# A nanobody against translation initiation factor IF-1

Target, translation initiation factor IF-1: MVKDEKSKTLFEVEGAVTALLPAAEFRVKLDNEHEIICHVSGKVRRSKIRIIIGDRVLVEMSIYDRNAKKGRIIRRLKGTSDRTISK

Starting nanobody, numbered sequentially along the chain: QVQLVESGGGLVQAGGTLKLSCAASGSISSFNLMAWYRQAPGKQRELVASITSYGTINYADSVKGRFTISKDNAENTLYLRMNSLKPEDTAVYYCKAYKLTPSGLVDYWGQGTQVTVSS

In silico complex, binder last:
Amino acid sequence: MVKDEKSKTLFEVEGAVTALLPAAEFRVKLDNEHEIICHVSGKVRRSKIRIIIGDRVLVEMSIYDRNAKKGRIIRRLKGTSDRTISK
Amino acid sequence: QVQLVESGGGLVQAGGTLKLSCAASGSISSFNLMAWYRQAPGKQRELVASITSYGTINYADSVKGRFTISKDNAENTLYLRMNSLKPEDTAVYYCKAYKLTPSGLVDYWGQGTQVTVSS
Repeated sequence: MVKDEKSKTLFEVEGAVTALLPAAEFRVKLDNEHEIICHVSGKVRRSKIRIIIGDRVLVEMSIYDRNAKKGRIIRRLKGTSDRTISK
Repeated sequence: QVQLVESGGGLVQAGGTLKLSCAASGSISSFNLMAWYRQAPGKQRELVASITSYGTINYADSVKGRFTISKDNAENTLYLRMNSLKPEDTAVYYCKAYKLTPSGLVDYWGQGTQVTVSS
């Protein structure tokens, strides 16, 4: 069943982008205060979505990464600018 | 330290229904992923269903359409409703939870509840 695209061992964590790093990586402070280095998913990259400091993002992580060192940004969420605009 | 306690297992005829509960001693809203695993005699423990704090749900192929995972954050309880039970569903069912802390990922297991499905 190679086509099962959801890993049963993946989970999502919200956070805010705190830095843009070389090689299209991002530092993200997760809502649990853990900081993590992320790359964007292929879907996000193909969507031409720009991610900037302050954006809120949804990060996909694996239960097998016990030290929580790497993540994958799978979605840009409503950020501080979006929340301000929505008011 | 969180404790997870399963209940609701038992003996049931094939085609029957059971609802398992997993009561947590603390808030389950802080868990990034909760899951049901099962282990049949002589087999490896396998993931049955999972639910994330974001609401993403996954099922093993063998239980899709028959089992439903859910949780109630106010009751701090994870559920597994099992319909159309088959003898091959006979196993000890375990609750598991994962929490991301500032220093890394921690997990918690329940003690398990026996489900036996007779033909």

All structures and outcomes described here were predicted by a model, and none was measured experimentally.

## Contacts around the target's F11 and E12

The first variant combined N32->G in the binder's CDR1 with Y54->I in CDR2, and was expected to reduce affinity sharply. Binder N32 had rested against target F11, and Y54 against target E12 and L58. The variant could not be placed reliably, so its contacts were unknown. Both mutations removed side-chain surface, a plausible cost, and the starting design remained the running best.

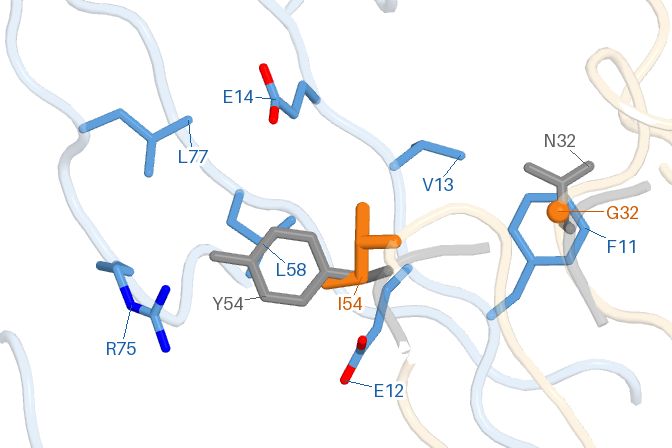
N32->G and Y54->I near target F11, E12 and L58, with old side chains gray, new ones orange and target residues blue. Here and below, any dashes link polar atoms that lie close in one sampled model; the description keeps to bonds found in a majority of the models.

A large drop in affinity was also predicted for L33->E in CDR1 with D107->H in CDR3. Binder L33 had touched target F11, while D107 had formed a salt bridge with target R66. No dependable pose emerged, but the chemistry suggested two liabilities: a carboxylate beside an aromatic ring, and the loss of an arginine's acidic partner.

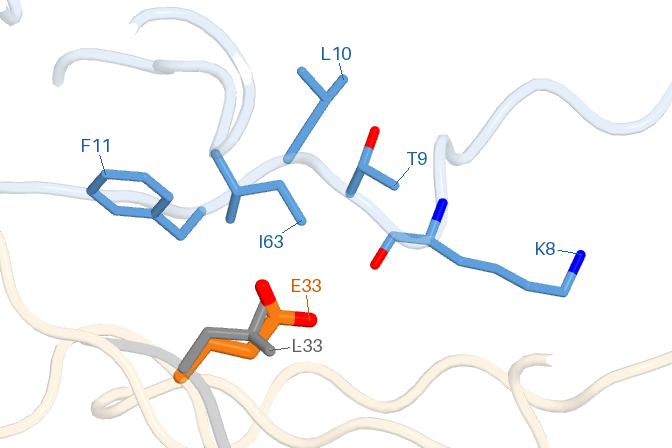
L33->E, overlaid on the earlier design's pose, near target T9, F11 and I63.

L100->G and S103->D, both in CDR3, were expected to weaken binding greatly. Binder L100 had lain against target N32 and M61, with a backbone hydrogen bond to the former, whereas S103 only grazed target H34. The new binding geometry was uncertain. Glycine removed a hydrophobic side chain and may have loosened the loop, though the added charge could also have contributed.

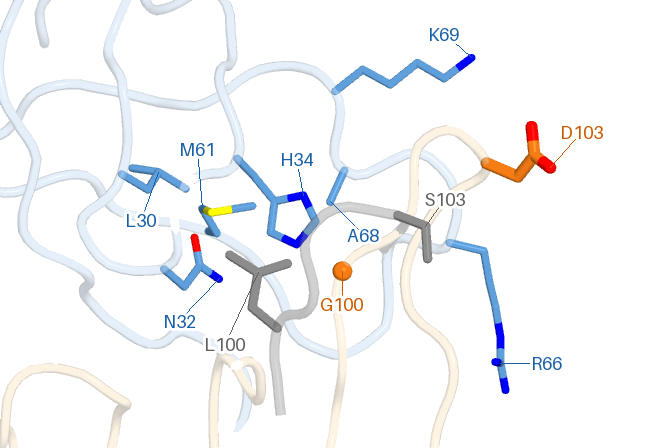
L100->G and S103->D near target N32, H34 and M61.

Pairing Y54->R with P102->R in CDR3 left the expected affinity essentially unchanged. R54 kept the tyrosine's contacts with target E12 and L58 and made salt bridges to target E12 and E14, but came close to the like charge of target R75. Binder T52 and T56 lost their hydrogen bonds to E12. R102 retained the backbone hydrogen bond to target H34 and added contact with target E33. Gains and losses may have cancelled, and neither mutation was kept.

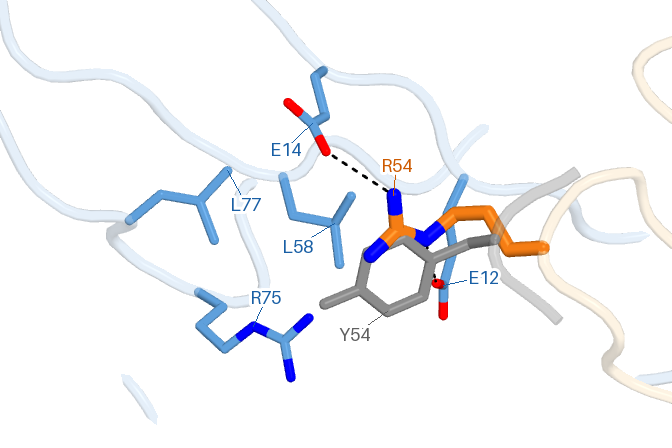
Y54->R near target E12, E14, L58 and R75.

## CDR3 between the target's H34 and R66

The variant carrying P102->K and L105->I was expected to enhance affinity, and it became the running best. Binder K102 lay against target E33 while preserving the backbone hydrogen bond to target H34. I105, like the leucine, nestled against target F11, I63 and R66 and hydrogen-bonded to R66 through its backbone. A long, positive side chain beside a glutamate offered a reasonable explanation, although the two mutations were not tested separately.

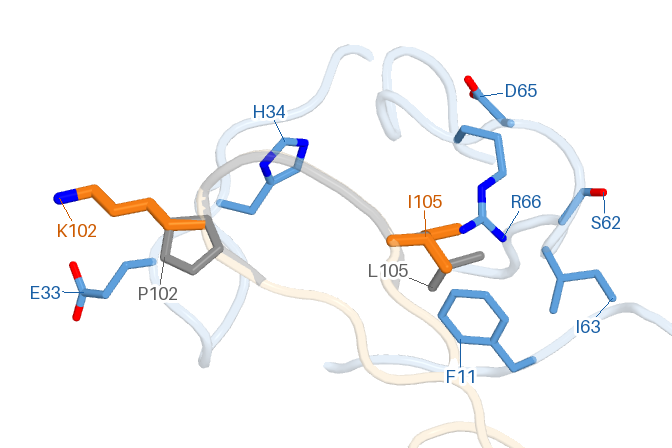
P102->K and L105->I near target F11, E33, H34, I63 and R66.

With Y59->W in CDR2 and I105->W, predicted affinity fell steeply. Binder position 59, previously only brushing target K8, gained a backbone hydrogen bond to it. W105 still touched target F11 and R66 and reached M61 and A68, but the contact with target I63 and the backbone hydrogen bonds to R66 disappeared. The large indole may have pushed CDR3 out of its backbone pairing.

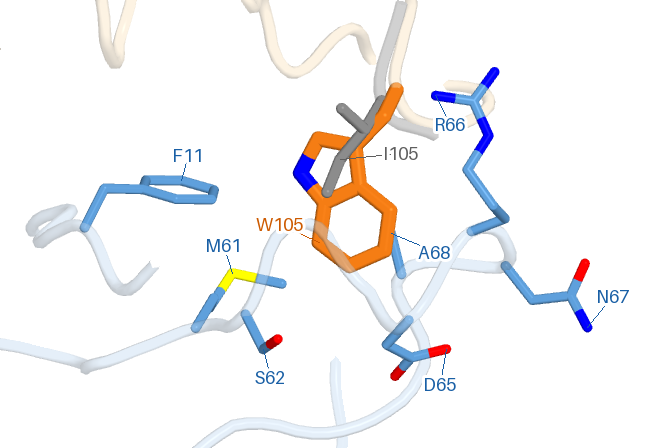
I105->W near target F11, M61, R66 and A68.

Y98->F in CDR3, together with I105->L, made no appreciable difference to expected affinity. Binder F98 touched target I63 as tyrosine had, and L105 reproduced the isoleucine's contacts. The hydroxyl at 98 therefore seemed dispensable, and either aliphatic isomer appeared to fit at 105. The running best kept Y98 and I105.

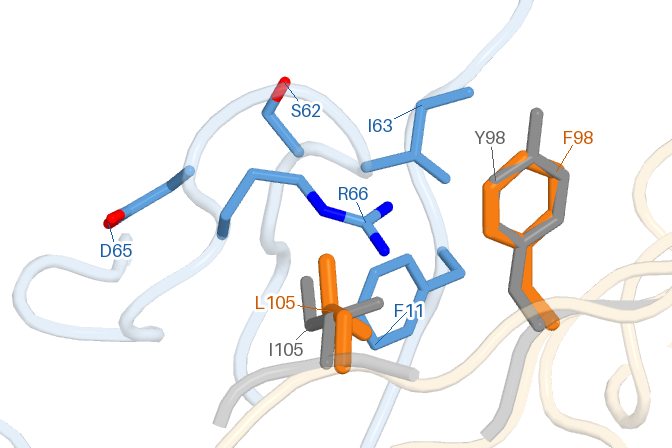
Y98->F and I105->L near target F11, I63 and R66.

K102->S and G104->P, both in CDR3, were expected to reduce affinity severely. Serine gave up the lysine's contact with target E33 and the backbone hydrogen bond to H34. Binder G104 had skimmed target H34 and the R66 to A68 loop, but proline made no lasting contact. The whole pose shifted, and binder L47, S50 and N58 lost hold of target K8. Proline may have forbidden a backbone shape open to glycine, though the lysine's removal confounded that reading.

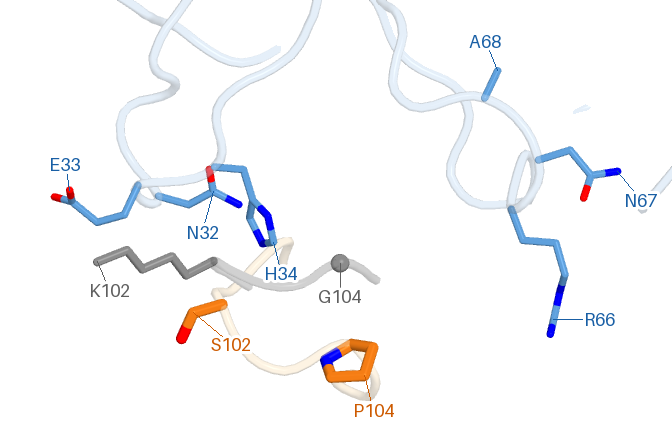
K102->S and G104->P near target E33, H34, R66 and N67.

## The target's F11 and I63 patch

For N32->D with Y98->W, the prediction was much weaker binding. Both new side chains made additional contacts: binder D32 touched target V13 as well as F11, and W98 reached target F11 as well as I63. However, binder T52 lost contact with F11, and Y54 lost its contact with target E12 and a hydrogen bond to E14 present in the running best. A charge beside nonpolar residues, or a larger ring, may have unsettled CDR2.

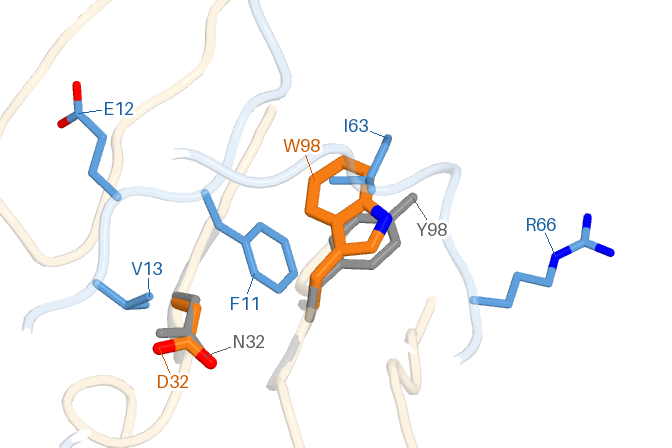
N32->D and Y98->W near target F11, V13 and I63.

Expected affinity dropped markedly when Y98->Q accompanied G104->S. The complex could not be modelled with confidence. Glutamine replaced the binder ring that had covered target I63 with a flexible, polar group, and serine added a side chain where glycine had passed close to the target. Either could have been responsible.

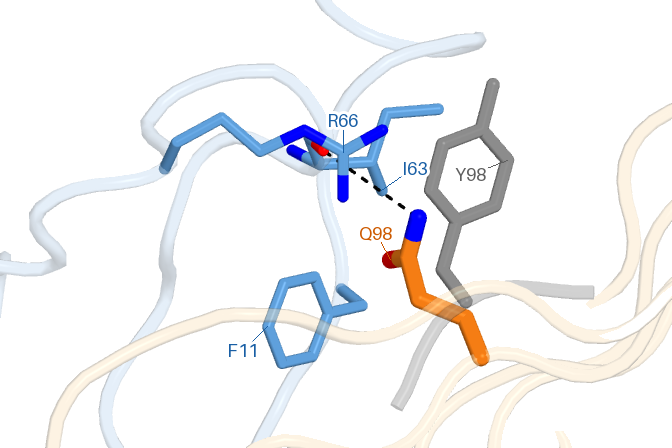
Y98->Q near target F11, I63 and R66.

Y54->L with L100->R was likewise expected to cause a large loss of affinity, and gave no trustworthy pose. Leucine could not supply the hydrogen bond from binder Y54 to target E14. Arginine introduced a charge where binder L100 had met target V13, N32 and M61, a largely nonpolar surface that probably suited leucine better.

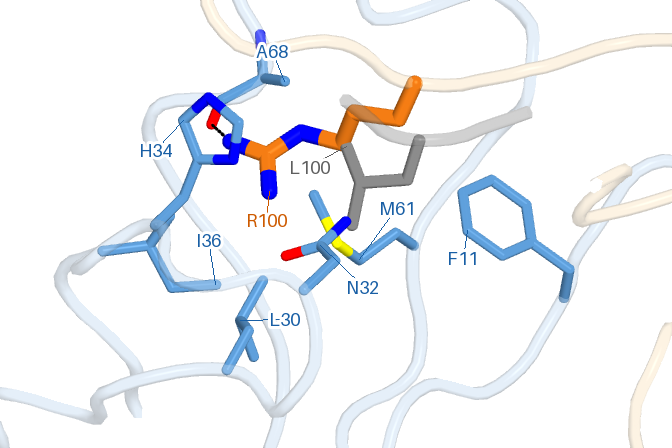
L100->R near target F11, N32, H34 and M61.

## CDR2 and the target's glutamates

Y54->R returned, this time with I105->L, and the variant was expected to reduce affinity. Binder L105 preserved the contacts at its position. R54 again bridged to target E12 and E14 near target R75, and again binder T52 and T56 lost their hydrogen bonds to E12. Because I105->L had seemed harmless beside Y98->F, the arginine was the likelier cause. In the earlier arginine variant, P102->R may have offset that cost.

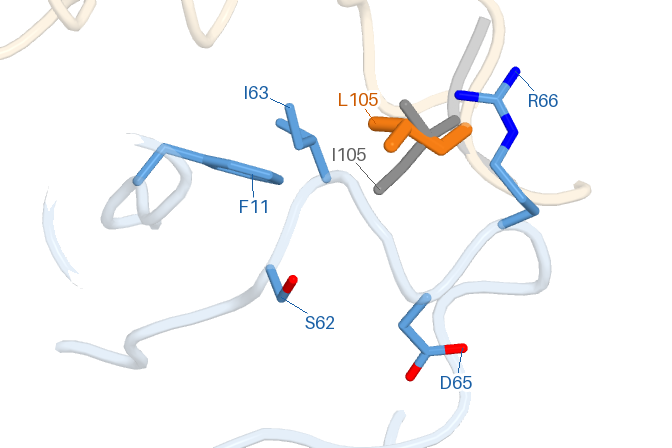
I105->L near target F11, I63 and R66.

Two CDR2 mutations, T52->Y and Y54->W, brought a steep decline in predicted affinity. Binder T52 had fitted against target F11 and E12 while hydrogen-bonding to E12, and Y54 had bonded to target E14. With no reliable placement for the variant, crowding by two larger rings was only a possible explanation.

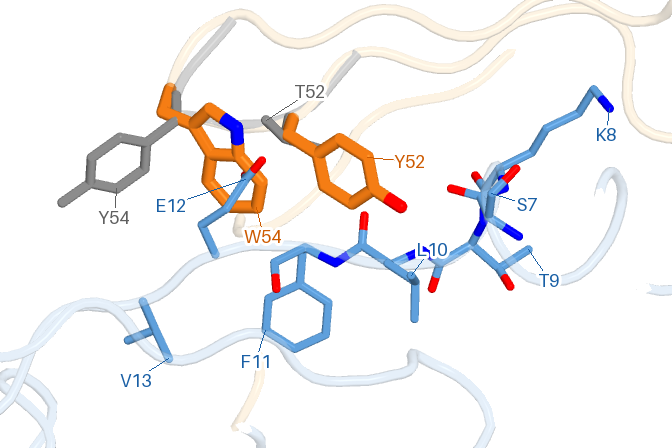
T52->Y and Y54->W, overlaid on the earlier design's pose, near target F11, E12 and V13.

L33->V with S53->D in CDR2 was expected to lower affinity substantially. The shorter valine still touched target F11 but no longer reached T9, and binder T52 packed less against target E12. Binder D53, like the serine, made only glancing contact with E12. Repulsion between the carboxylates was conceivable, but these modest contact changes did not account for so large an effect.

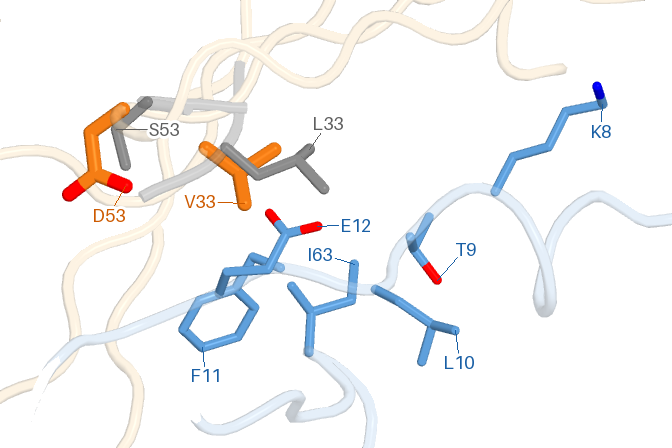
L33->V and S53->D near target T9, F11 and E12.

The combination of T52->S and S103->T was expected to enhance affinity, and both mutations entered the running best. Binder S52 kept the contact with target F11 and the hydrogen bond to E12, while no longer packing against that glutamate. T103 lightly touched target N67 as well as H34. Framework residue L47 gained contacts with target E5 and T9, and binder L100 stopped packing against target N32. A subtle reseating may have helped, but neither mutation could be credited alone.

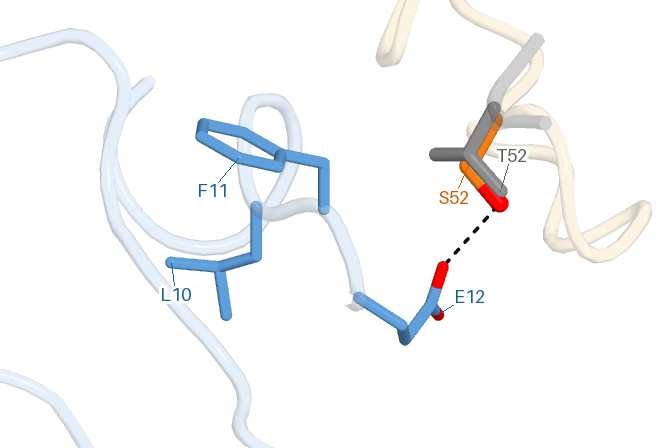
T52->S near target L10, F11 and E12.

## The target's N-terminal segment and neighbouring contacts

T56->I in CDR2 and Y98->H together lowered the expected affinity. Isoleucine replaced the binder's hydrogen bond to target E12 with simple packing, a poor exchange beside a carboxylate. H98 still touched target I63, though with a smaller, more polar ring. Binder L47 also lost its new contacts with target E5 and T9.

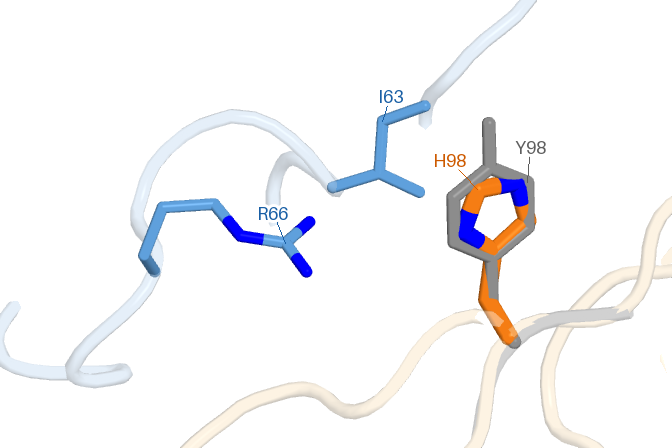
Y98->H near target I63 and R66.

Weaker binding was predicted for N58->F with Y59->R, both in CDR2. Binder F58 lay against target K8, as asparagine had, but R59 lost the backbone hydrogen bond that Y59 made to K8 in the running best. Binder S50 lost its hydrogen bond to the K8 backbone, and L47 withdrew from target E5 and T9. Added bulk, or a positive charge near the lysine, may have displaced this helical part of the target.

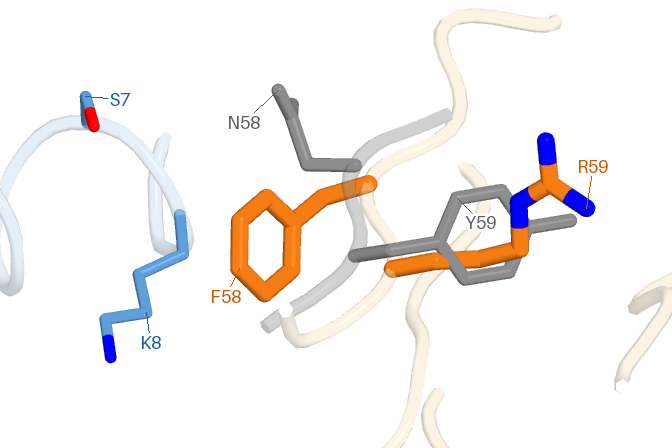
N58->F and Y59->R near target S7 and K8.

## What the target asked of a binder

The best design overall carried T52->S, P102->K, S103->T and L105->I. It had a confidently modelled interface and was expected to bind more tightly than the starting nanobody.

Final sequence: QVQLVESGGGLVQAGGTLKLSCAASGSISSFNLMAWYRQAPGKQRELVASISSYGTINYADSVKGRFTISKDNAENTLYLRMNSLKPEDTAVYYCKAYKLTKTGIVDYWGQGTQVTVSS

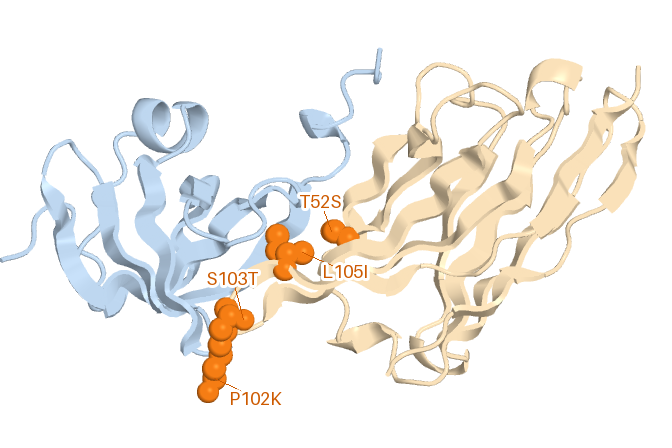
The whole final complex, with the target pale blue, the binder pale orange and side chains that differ from the start as orange spheres.

The predictions favored moderately sized hydrophobic side chains over target F11, V13, M61 and I63: leucine at binder position 100, isoleucine or leucine at 105, and tyrosine or phenylalanine at 98. Binder N32 and L33 stayed alongside, against target F11 and T9. In CDR3, the favored arrangement kept G104, backbone hydrogen bonds to target N32, H34 and R66, K102 beside target E33, and D107 paired with R66.

At target E12 and E14, the predictions favored neutral hydrogen-bond donors, namely binder S52, T56 and Y54, over new salt bridges. Target K8 was held by binder L47, S50, N58 and Y59, with a salt bridge from framework D61.

Because mutations came in pairs, the warnings were inferences. The predictions argued against bulky rings at binder positions 52 and 105, charges beside the nonpolar patch, replacing G104, and giving up established hydrogen bonds for extra contact.